User: The target is large ribosomal subunit protein bL17c: MNHGISGRKFGRYSGHRKSLLVNLAKELIEHEQIITTVYKAKDIRPVVEKLVTLAKRGDLHSRRRALSFFYNDEVIVSKLFDKLAPRYNQRNGGYLRIIKAGFRKGDCAPIAVIEFVDRDITAKKGRVVPNQVQSNIAE
The starting binder is a nanobody: QVQLVESGGGLVQAGGSLRLSCAASGFTIKNEVMYWYRQAPGKEREWVAAISLRGGTTEYADSVKGRFTISRDNAKNTVYLQMNSLKPEDTAVYYCYVLLRGEYWGQGTQVTVSA

This is the structural model for those sequences.
């Protein structure tokens, strides 16, 4: 298929854009369900799905690539490799779904829920107790 | 105050049907994604179905696809789950759920499917 060097679809972003994508990906992996704009959800879906597929490989090279993307965040990478990859081992892509919700007040941005299929519903309870921390959807 | 109240659960024989209702108050469901989850005895709560704003998109867990239908009546601020061809493995407490600024769950309604 794409022989050679083209295997890094998620790695060539500007510094500001990459930082935004990394933070959004961390939140999605940590909580497994987030509210964001449709645009951000569509941007992050292929990134996170490729990371899950990468983690399913399970080798050291794959882990180092994930660590590089996440700026060496061991907590997120450990969850990706130890919990998410095994959960989706039998699924070939399609780990996330996007469901359109209403519009954000103010700028009327279209809003969506992005979530893992078969998500762990306790992920938010164990990691984020105050729901106002979800303000990464950026009011 | 956001509140979700499920109803319509009960005992039914395998192959039967039930329709669950989730009455919402404290917000309008019109612009929200609404969900059904279920929790079988001794198991973790699992997703069953979701419906987008205005009902344009519905999604189902593989185990219920083709048998269950989620719908909404925005005028009544109510979400429904029509469950057909019920199986004993569908026995669970069924929960309505919405993600707004925080998570909101209903109290649940018991569905029991006998062989």
């Amino acid at each position: 298929m794409n022989h050679g060097i083209s295997g890094r679809k998620f790695g060539r972003y500007s510094g500001h854009r990459k930082s935004l994508l990394v933070n959004l990906a961390k939140e999605l992996i940590e909580h497994e369900q987030i509210i964001t704009t449709v645009y951000k959800a569509k941007d992050i879906r292929p990134v996170v799905e490729k990371l899950v597929t990468l983690a399913k490989r399970g080798d050291l090279h794959s882990r180092r690539r994930a660590l590089s993307f996440f700026y060496n965040d061991e907590v997120i990478v450990s969850k990706l490799f130890d919990k998410l990859a095994p959960r989706y081992n039998q699924r070939n892509g399609g780990y996330l779904r996007i469901i359109k919700a209403g519009f954000r007040k103010g700028d009327c941005a279209p809003i969506a829920v992005i979530e893992f299929v078969d998500r762990d519903i306790t992920a938010k309870k164990g990691r984020v107790v105050p729901n106002q921390v979800q303000s990464n959807i950026a009011e | 105050q956001v509140q979700l109240v499920e109803s319509g659960g009960g005992l039914v024989q395998a192959g039967g049907s039930l329709r669950l209702s989730c009455a919402a108050s404290g917000f309008t469901i019109k612009n929200e994604v609404m969900y059904w989850y279920r929790q079988a005895p001794g198991k973790e709560r699992e997703w069953v179905a979701a419906i987008s704003l205005r009902g344009g998109t519905t999604e189902y867990a593989d185990s219920v696809k083709g048998r269950f239908t989620i719908s909404r009546d925005n005028a009544k601020n109510t979400v429904y789950l029509q469950m057909n061809s019920l199986k004993p493995e569908d026995t669970a407490v069924y929960y309505c759920y919405v993600l707004l600024r925080g998570e909101y769950w209903g109290q649940g309604t018991q569905v029991t499917v006998s062989a």
How does it sit on the target?

Advisor: It covers a patch of strands and a neighbouring loop. With each chain numbered sequentially, not by an antibody scheme, binder Val33, Leu53 and Leu99 lie against a surface that includes target Ile35, Ile99, Ala101 and Val113. Binder Tyr35 hydrogen-bonds to target Glu115, while binder Tyr37, Tyr97 and Glu103 converge on target Arg119. From the binder's framework, Trp47 meets target Arg97, and Arg45 and Trp105 meet target Ile121. All structures and binding changes here are computed predictions, not measurements.

User: Each trial makes replacements in the best binder so far, the baseline. What does Leu99Tyr mean for target engagement?

Advisor: Much weaker engagement is predicted. Binder Leu99, in CDR3, rests against target Gln33 and Ile35, whereas the tyrosine variant has no reliable placement. A ring tipped with a polar hydroxyl may suit this partly greasy spot poorly.

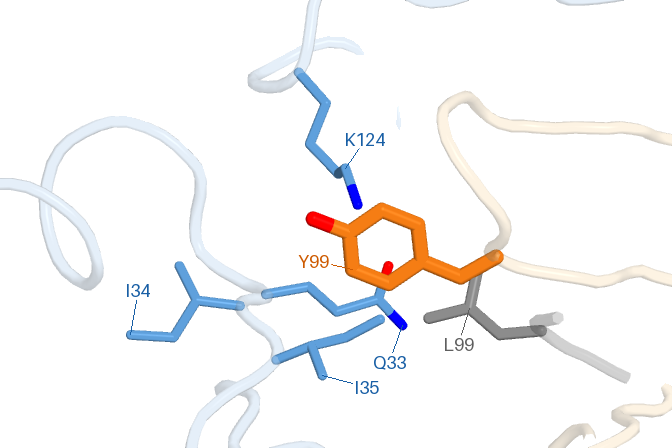
Leu99Tyr, with the old side chain gray, the new one orange, and target Gln33, Ile34, Ile35 and Lys124 blue. Here and below, any dashes link polar atoms that lie close in one sampled model; the text counts only contacts that most of the models share.

User: How should Ser52Ala rank against the baseline?

Advisor: Below it in predicted binding, so serine stays. Either residue at this CDR2 position only grazes target Ile99 and Lys100, so the contacts do not explain the cost of removing the hydroxyl.

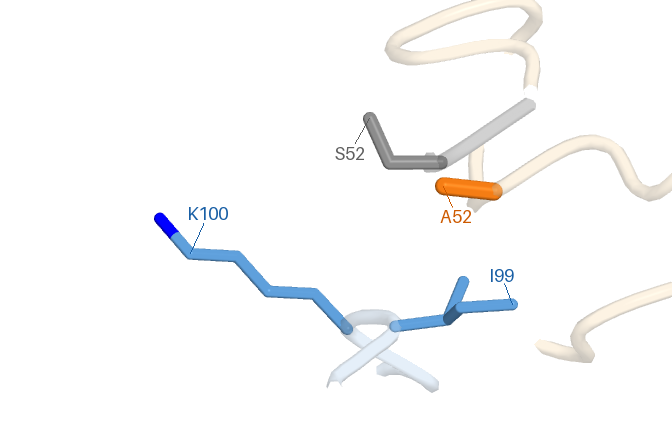
Ser52Ala beside target Ile99 and Lys100.

User: Explain what Tyr97His/Leu100Ile does to binding.

Advisor: It greatly impairs modelled binding. In CDR3, binder Tyr97 hydrogen-bonds to target Gln33 and Arg119, while binder Leu100 merely brushes target Ile35. The variant cannot be placed with confidence. Histidine may be too short to preserve those bonds, but this trial cannot separate the replacements.

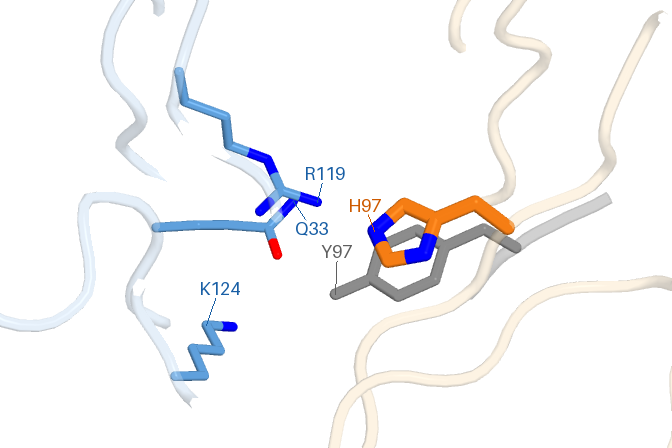
Tyr97His with target Gln33, Arg119 and Lys124.

User: Would Val33Phe/Glu103Asn bind less well than the baseline?

Advisor: Yes, far less well in the prediction. Binder Val33, in CDR1, nestles among target Ile99, Ala101 and Val113, and binder Glu103, in CDR3, forms a salt bridge with target Arg119. The variant's position is uncertain. Phenylalanine could crowd the hydrophobic patch, and asparagine removes a complementary charge; either or both may be responsible.

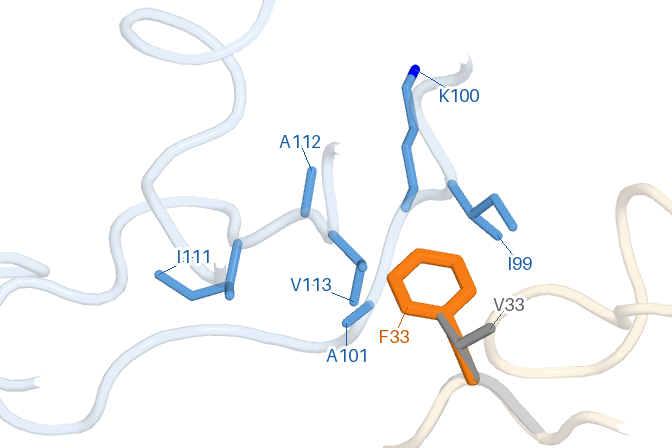
Val33Phe laid onto the earlier design's pose, with target residues including Ile99, Ala101 and Val113.

User: Predict the consequence of Asn31Gln for engagement.

Advisor: Stronger engagement is expected, and this becomes the baseline. Binder Asn31, in CDR1, hardly reaches target Ala101 and Gly102. Glutamine settles against Gly102, makes a backbone-to-backbone hydrogen bond with it, and also bonds to the backbone of target Phe103. The extra methylene plausibly brings the amide within reach of the target's main chain.

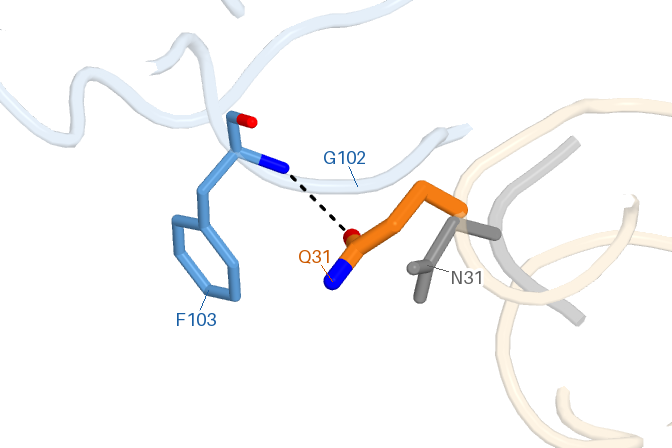
Asn31Gln beside target Gly102 and Phe103.

User: Where does Tyr35Leu rank against this baseline?

Advisor: Far below it in computed binding. Binder Tyr35, in CDR1, now hydrogen-bonds to target Gln33 and Glu115 and lies against target Ile99. Leucine gives no dependable arrangement, perhaps because it keeps hydrophobic bulk but cannot supply those bonds.

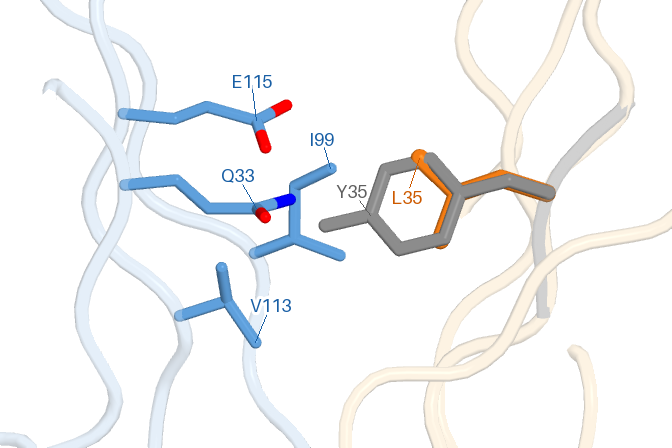
Tyr35Leu laid onto the earlier design's pose, with target Gln33, Ile99, Val113 and Glu115.

User: What does Tyr97Gln do to binding?

Advisor: It sharply impairs predicted binding. Binder Tyr97 links target Gln33 and Arg119, and with glutamine the complex is poorly defined. An amide can form hydrogen bonds, so the loss suggests that tyrosine's reach and rigid ring matter too.

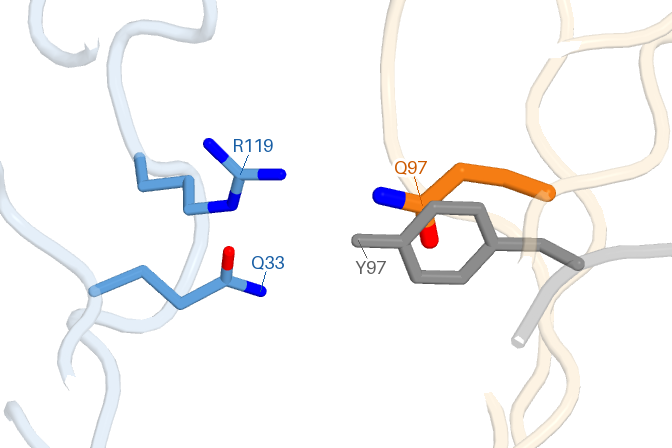
Tyr97Gln with target Gln33 and Arg119.

User: Would Leu99Ala bind less well than the baseline?

Advisor: Yes, it is expected to bind far less well. Alanine only skims target Gln33 and Ile35, where leucine fits closely. Elsewhere, binder Gln31 loses its hold on target Gly102, and binder Val33 parts from target Val113. Binder Leu100 gains contact with target Ile35, and binder Arg101 a backbone hydrogen bond to target Gln134, but these do not compensate. Leucine's bulk seems to help seat the wider interface.

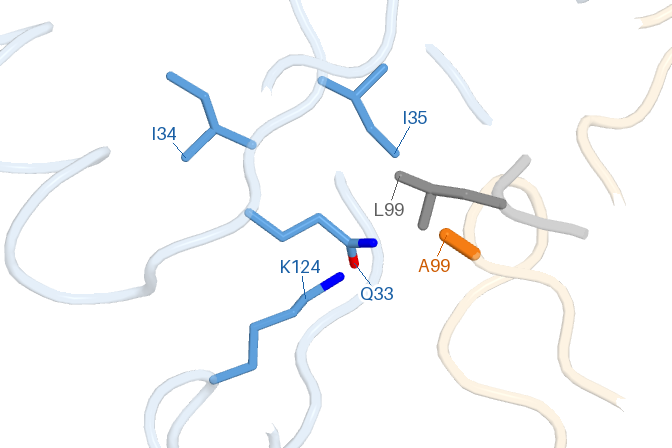
Leu99Ala with target Gln33, Ile34, Ile35 and Lys124.

User: What consequence should Leu53Ala have for engagement?

Advisor: Stronger engagement is predicted, so Ala53 joins Gln31 in the baseline. In CDR2, leucine leans on target Ala101 and Gly102. Alanine keeps the Ala101 contact and adds a main-chain hydrogen bond to the backbone of target Lys100, although binder Glu59 loses contact with target Arg97. The smaller side chain may let the backbones draw closer.

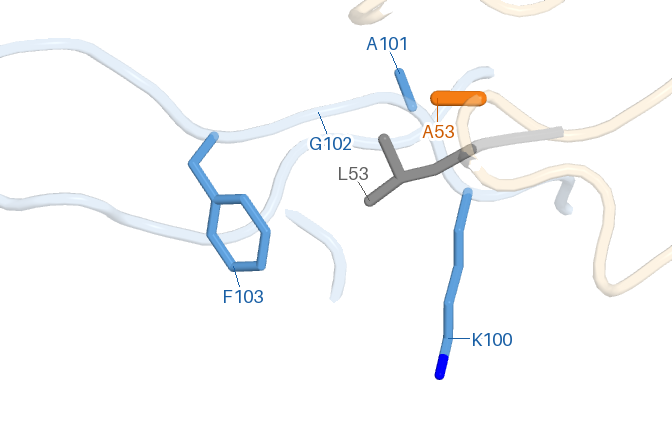
Leu53Ala beside target Lys100, Ala101, Gly102 and Phe103.

User: How should Arg54Ser/Leu100Lys be ranked?

Advisor: Above the baseline in modelled binding, and both replacements carry forward. Binder Arg54, in CDR2, lies against target Phe103, while serine makes no lasting contact. Binder Lys100, like the leucine before it, only brushes target Ile35. The binder shifts, and its Leu99 now also meets target Lys124. That reseating may help, but the local contacts offer no clear explanation, and neither replacement can be credited alone.

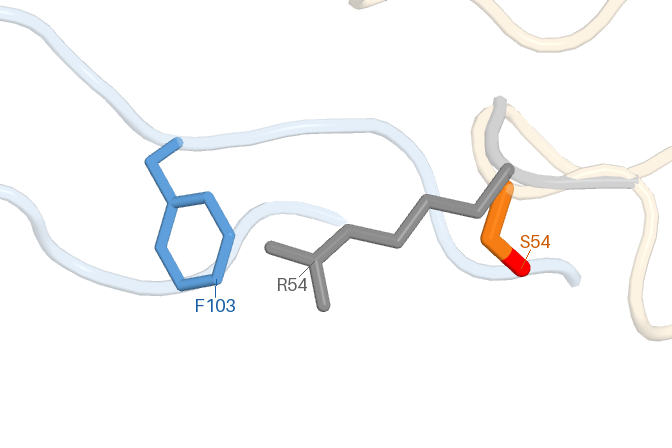
Arg54Ser with target Phe103.

User: Explain the effect of Tyr35Met/Ala53Ser on binding.

Advisor: It severely impairs computed binding. In the baseline, binder Tyr35 bonds to target Gln33 and Glu115, and binder Ala53 pairs its backbone with that of target Lys100. No trustworthy placement emerges for the variant. Methionine lacks tyrosine's hydroxyl, and serine adds polarity beside target Ala101, but their shares of the loss are unknown.

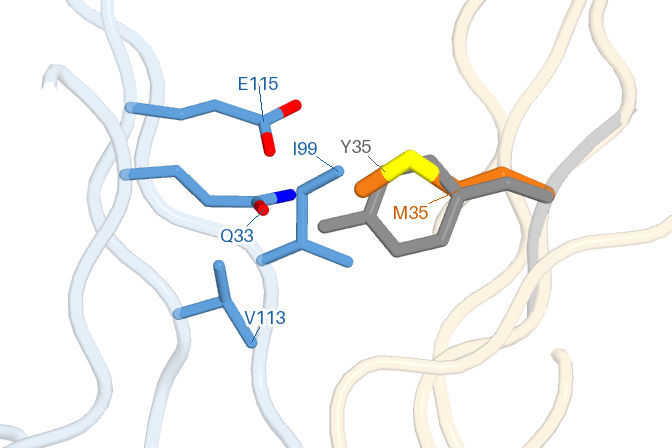
Tyr35Met laid onto the earlier design's pose, with target Gln33, Ile99, Val113 and Glu115.

User: Would Tyr35Ile bind less well than the baseline?

Advisor: Yes, far less well by prediction. Isoleucine's branched, nonpolar side chain cannot reproduce tyrosine's hydrogen bonds to target Gln33 and Glu115, and the binder's position becomes uncertain. As with leucine, hydrophobicity alone appears insufficient.

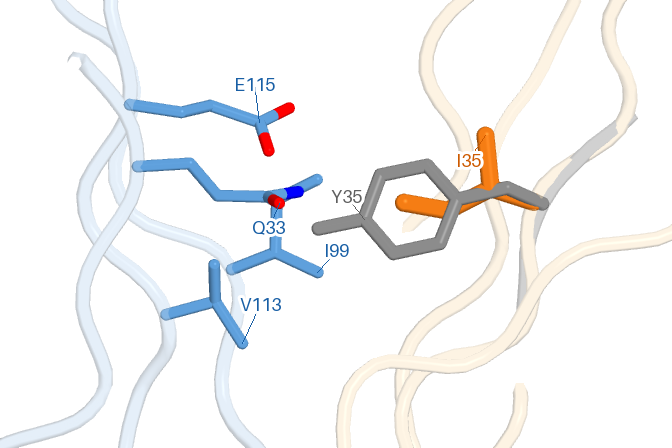
Tyr35Ile laid onto the earlier design's pose, with target Gln33, Ile99, Val113 and Glu115.

User: Predict how Tyr35Asn affects engagement.

Advisor: Much weaker engagement is expected, with no convincing bound arrangement. Asparagine is polar, but it is probably too short to reach target Gln33 and Glu115 as tyrosine does, and it offers no ring to lay against Glu115.

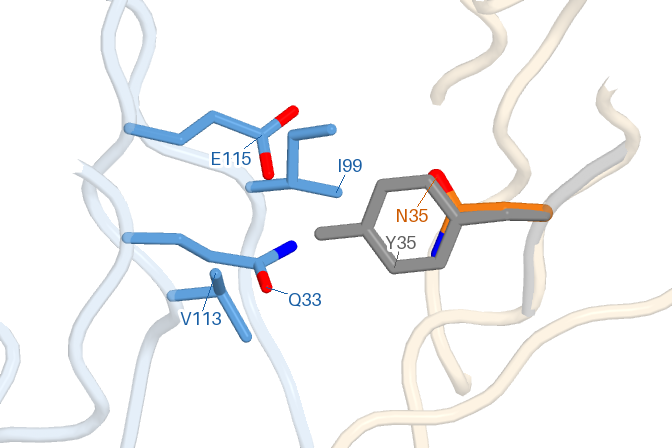
Tyr35Asn laid onto the earlier design's pose, with target Gln33, Ile99, Val113 and Glu115.

User: Where does Ala53Met/Leu99Phe rank against the baseline?

Advisor: Far below it in predicted binding. Binder Met53 keeps the backbone bond to target Lys100 and spreads from target Ala101 onto Gly102 and Phe103. Binder Phe99 retains leucine's partners and adds target Ile34. These broader contacts do not explain the drop, and this trial alone cannot assign it to either replacement.

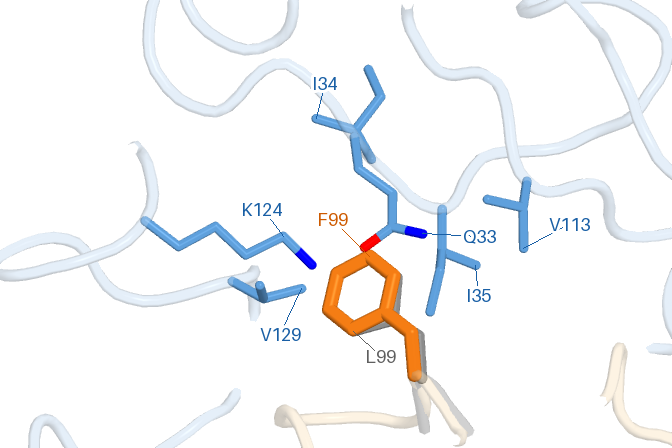
Leu99Phe with target Gln33, Ile34, Ile35, Val113, Lys124 and Val129.

User: Explain what Tyr97Glu does to binding.

Advisor: It greatly impairs modelled binding and leaves the complex ill defined. Glutamate could in principle pair with target Arg119, but charge apparently cannot stand in for a ring that rests on target Gln33 while holding a hydroxyl within bonding distance.

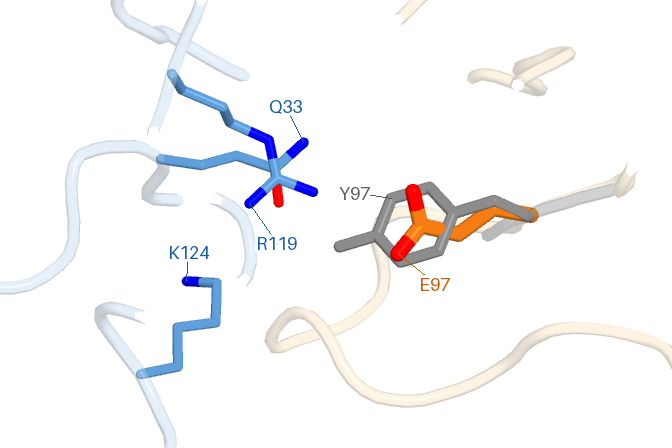
Tyr97Glu laid onto the earlier design's pose, with target Gln33, Arg119 and Lys124.

User: Would Leu99Phe alone bind less well than the baseline?

Advisor: No, it is predicted to bind about as well, and the baseline keeps leucine. Phenylalanine preserves the contacts with target Gln33, Ile35 and Lys124 and adds Ile34, while binder Glu103 gains a salt bridge to target Lys124, all without clear benefit. This points to Ala53Met, alone or in combination with Phe99, as the liability in the paired trial. It also suggests that the trouble with Leu99Tyr is the hydroxyl, though that trial uses a different baseline.

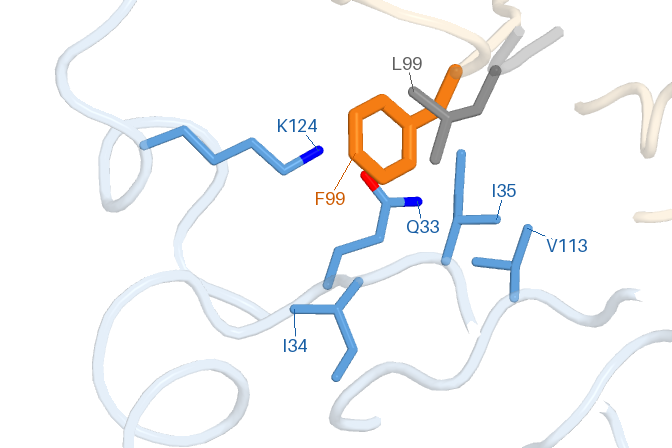
Leu99Phe with target Gln33, Ile34, Ile35, Val113 and Lys124.

User: What consequence does Leu99Lys have for engagement?

Advisor: Much weaker engagement is predicted. Leucine fits against target Gln33, Ile35 and Lys124, whereas the lysine variant finds no reliable seat. A positive charge is probably unwelcome between the target's nonpolar Ile35 and its like-charged Lys124.

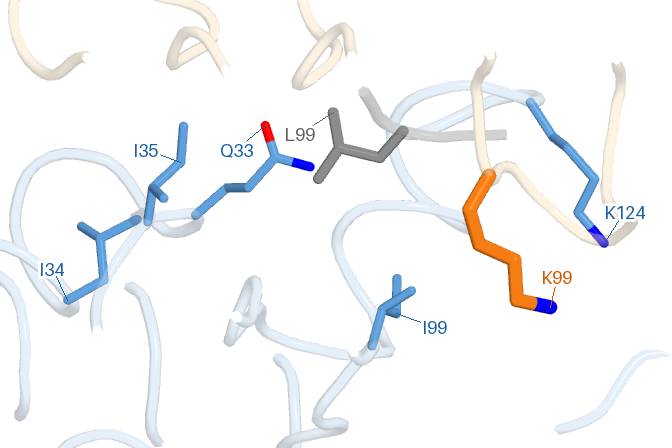
Leu99Lys with target Gln33, Ile34, Ile35, Ile99 and Lys124.

User: Which design is best overall?

Advisor: The one carrying Asn31Gln/Leu53Ala/Arg54Ser/Leu100Lys. Its predicted binding is far better than that of the starting design, and its interface is modelled with confidence.
Its sequence is: QVQLVESGGGLVQAGGSLRLSCAASGFTIKQEVMYWYRQAPGKEREWVAAISASGGTTEYADSVKGRFTISRDNAKNTVYLQMNSLKPEDTAVYYCYVLKRGEYWGQGTQVTVSA

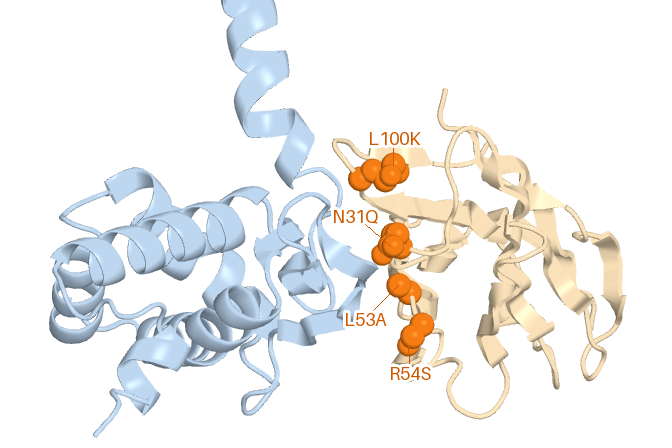
The whole final complex, with the target pale blue, the binder pale orange and the side chains that differ from the start as orange spheres.

User: What does this target want from a binder?

Advisor: The predictions favor tyrosines at binder positions 35 and 97, the first bonding to target Gln33 and Glu115, the second to target Gln33 and Arg119. At binder position 99 they favor a sizeable nonpolar side chain, leucine or phenylalanine. Along the target backbone from Lys100 to Phe103, they favor binder Gln31 and Ala53, apparently for reach and close approach respectively. Binder Ser52 is preferred to alanine, and Ser54 with Lys100 is supported only as a pair.

The best design also keeps binder Val33 on the hydrophobic patch and Glu103 against target Arg119, though these are only replaced together. Binder Tyr37, Arg45, Trp47, Glu59 and Trp105 complete the interface, with their importance untested. The predictions argue against aliphatic or short polar residues at binder position 35, shorter polar or acidic ones at 97, tiny, hydroxyl-bearing or positively charged ones at 99, and probably long side chains at 53.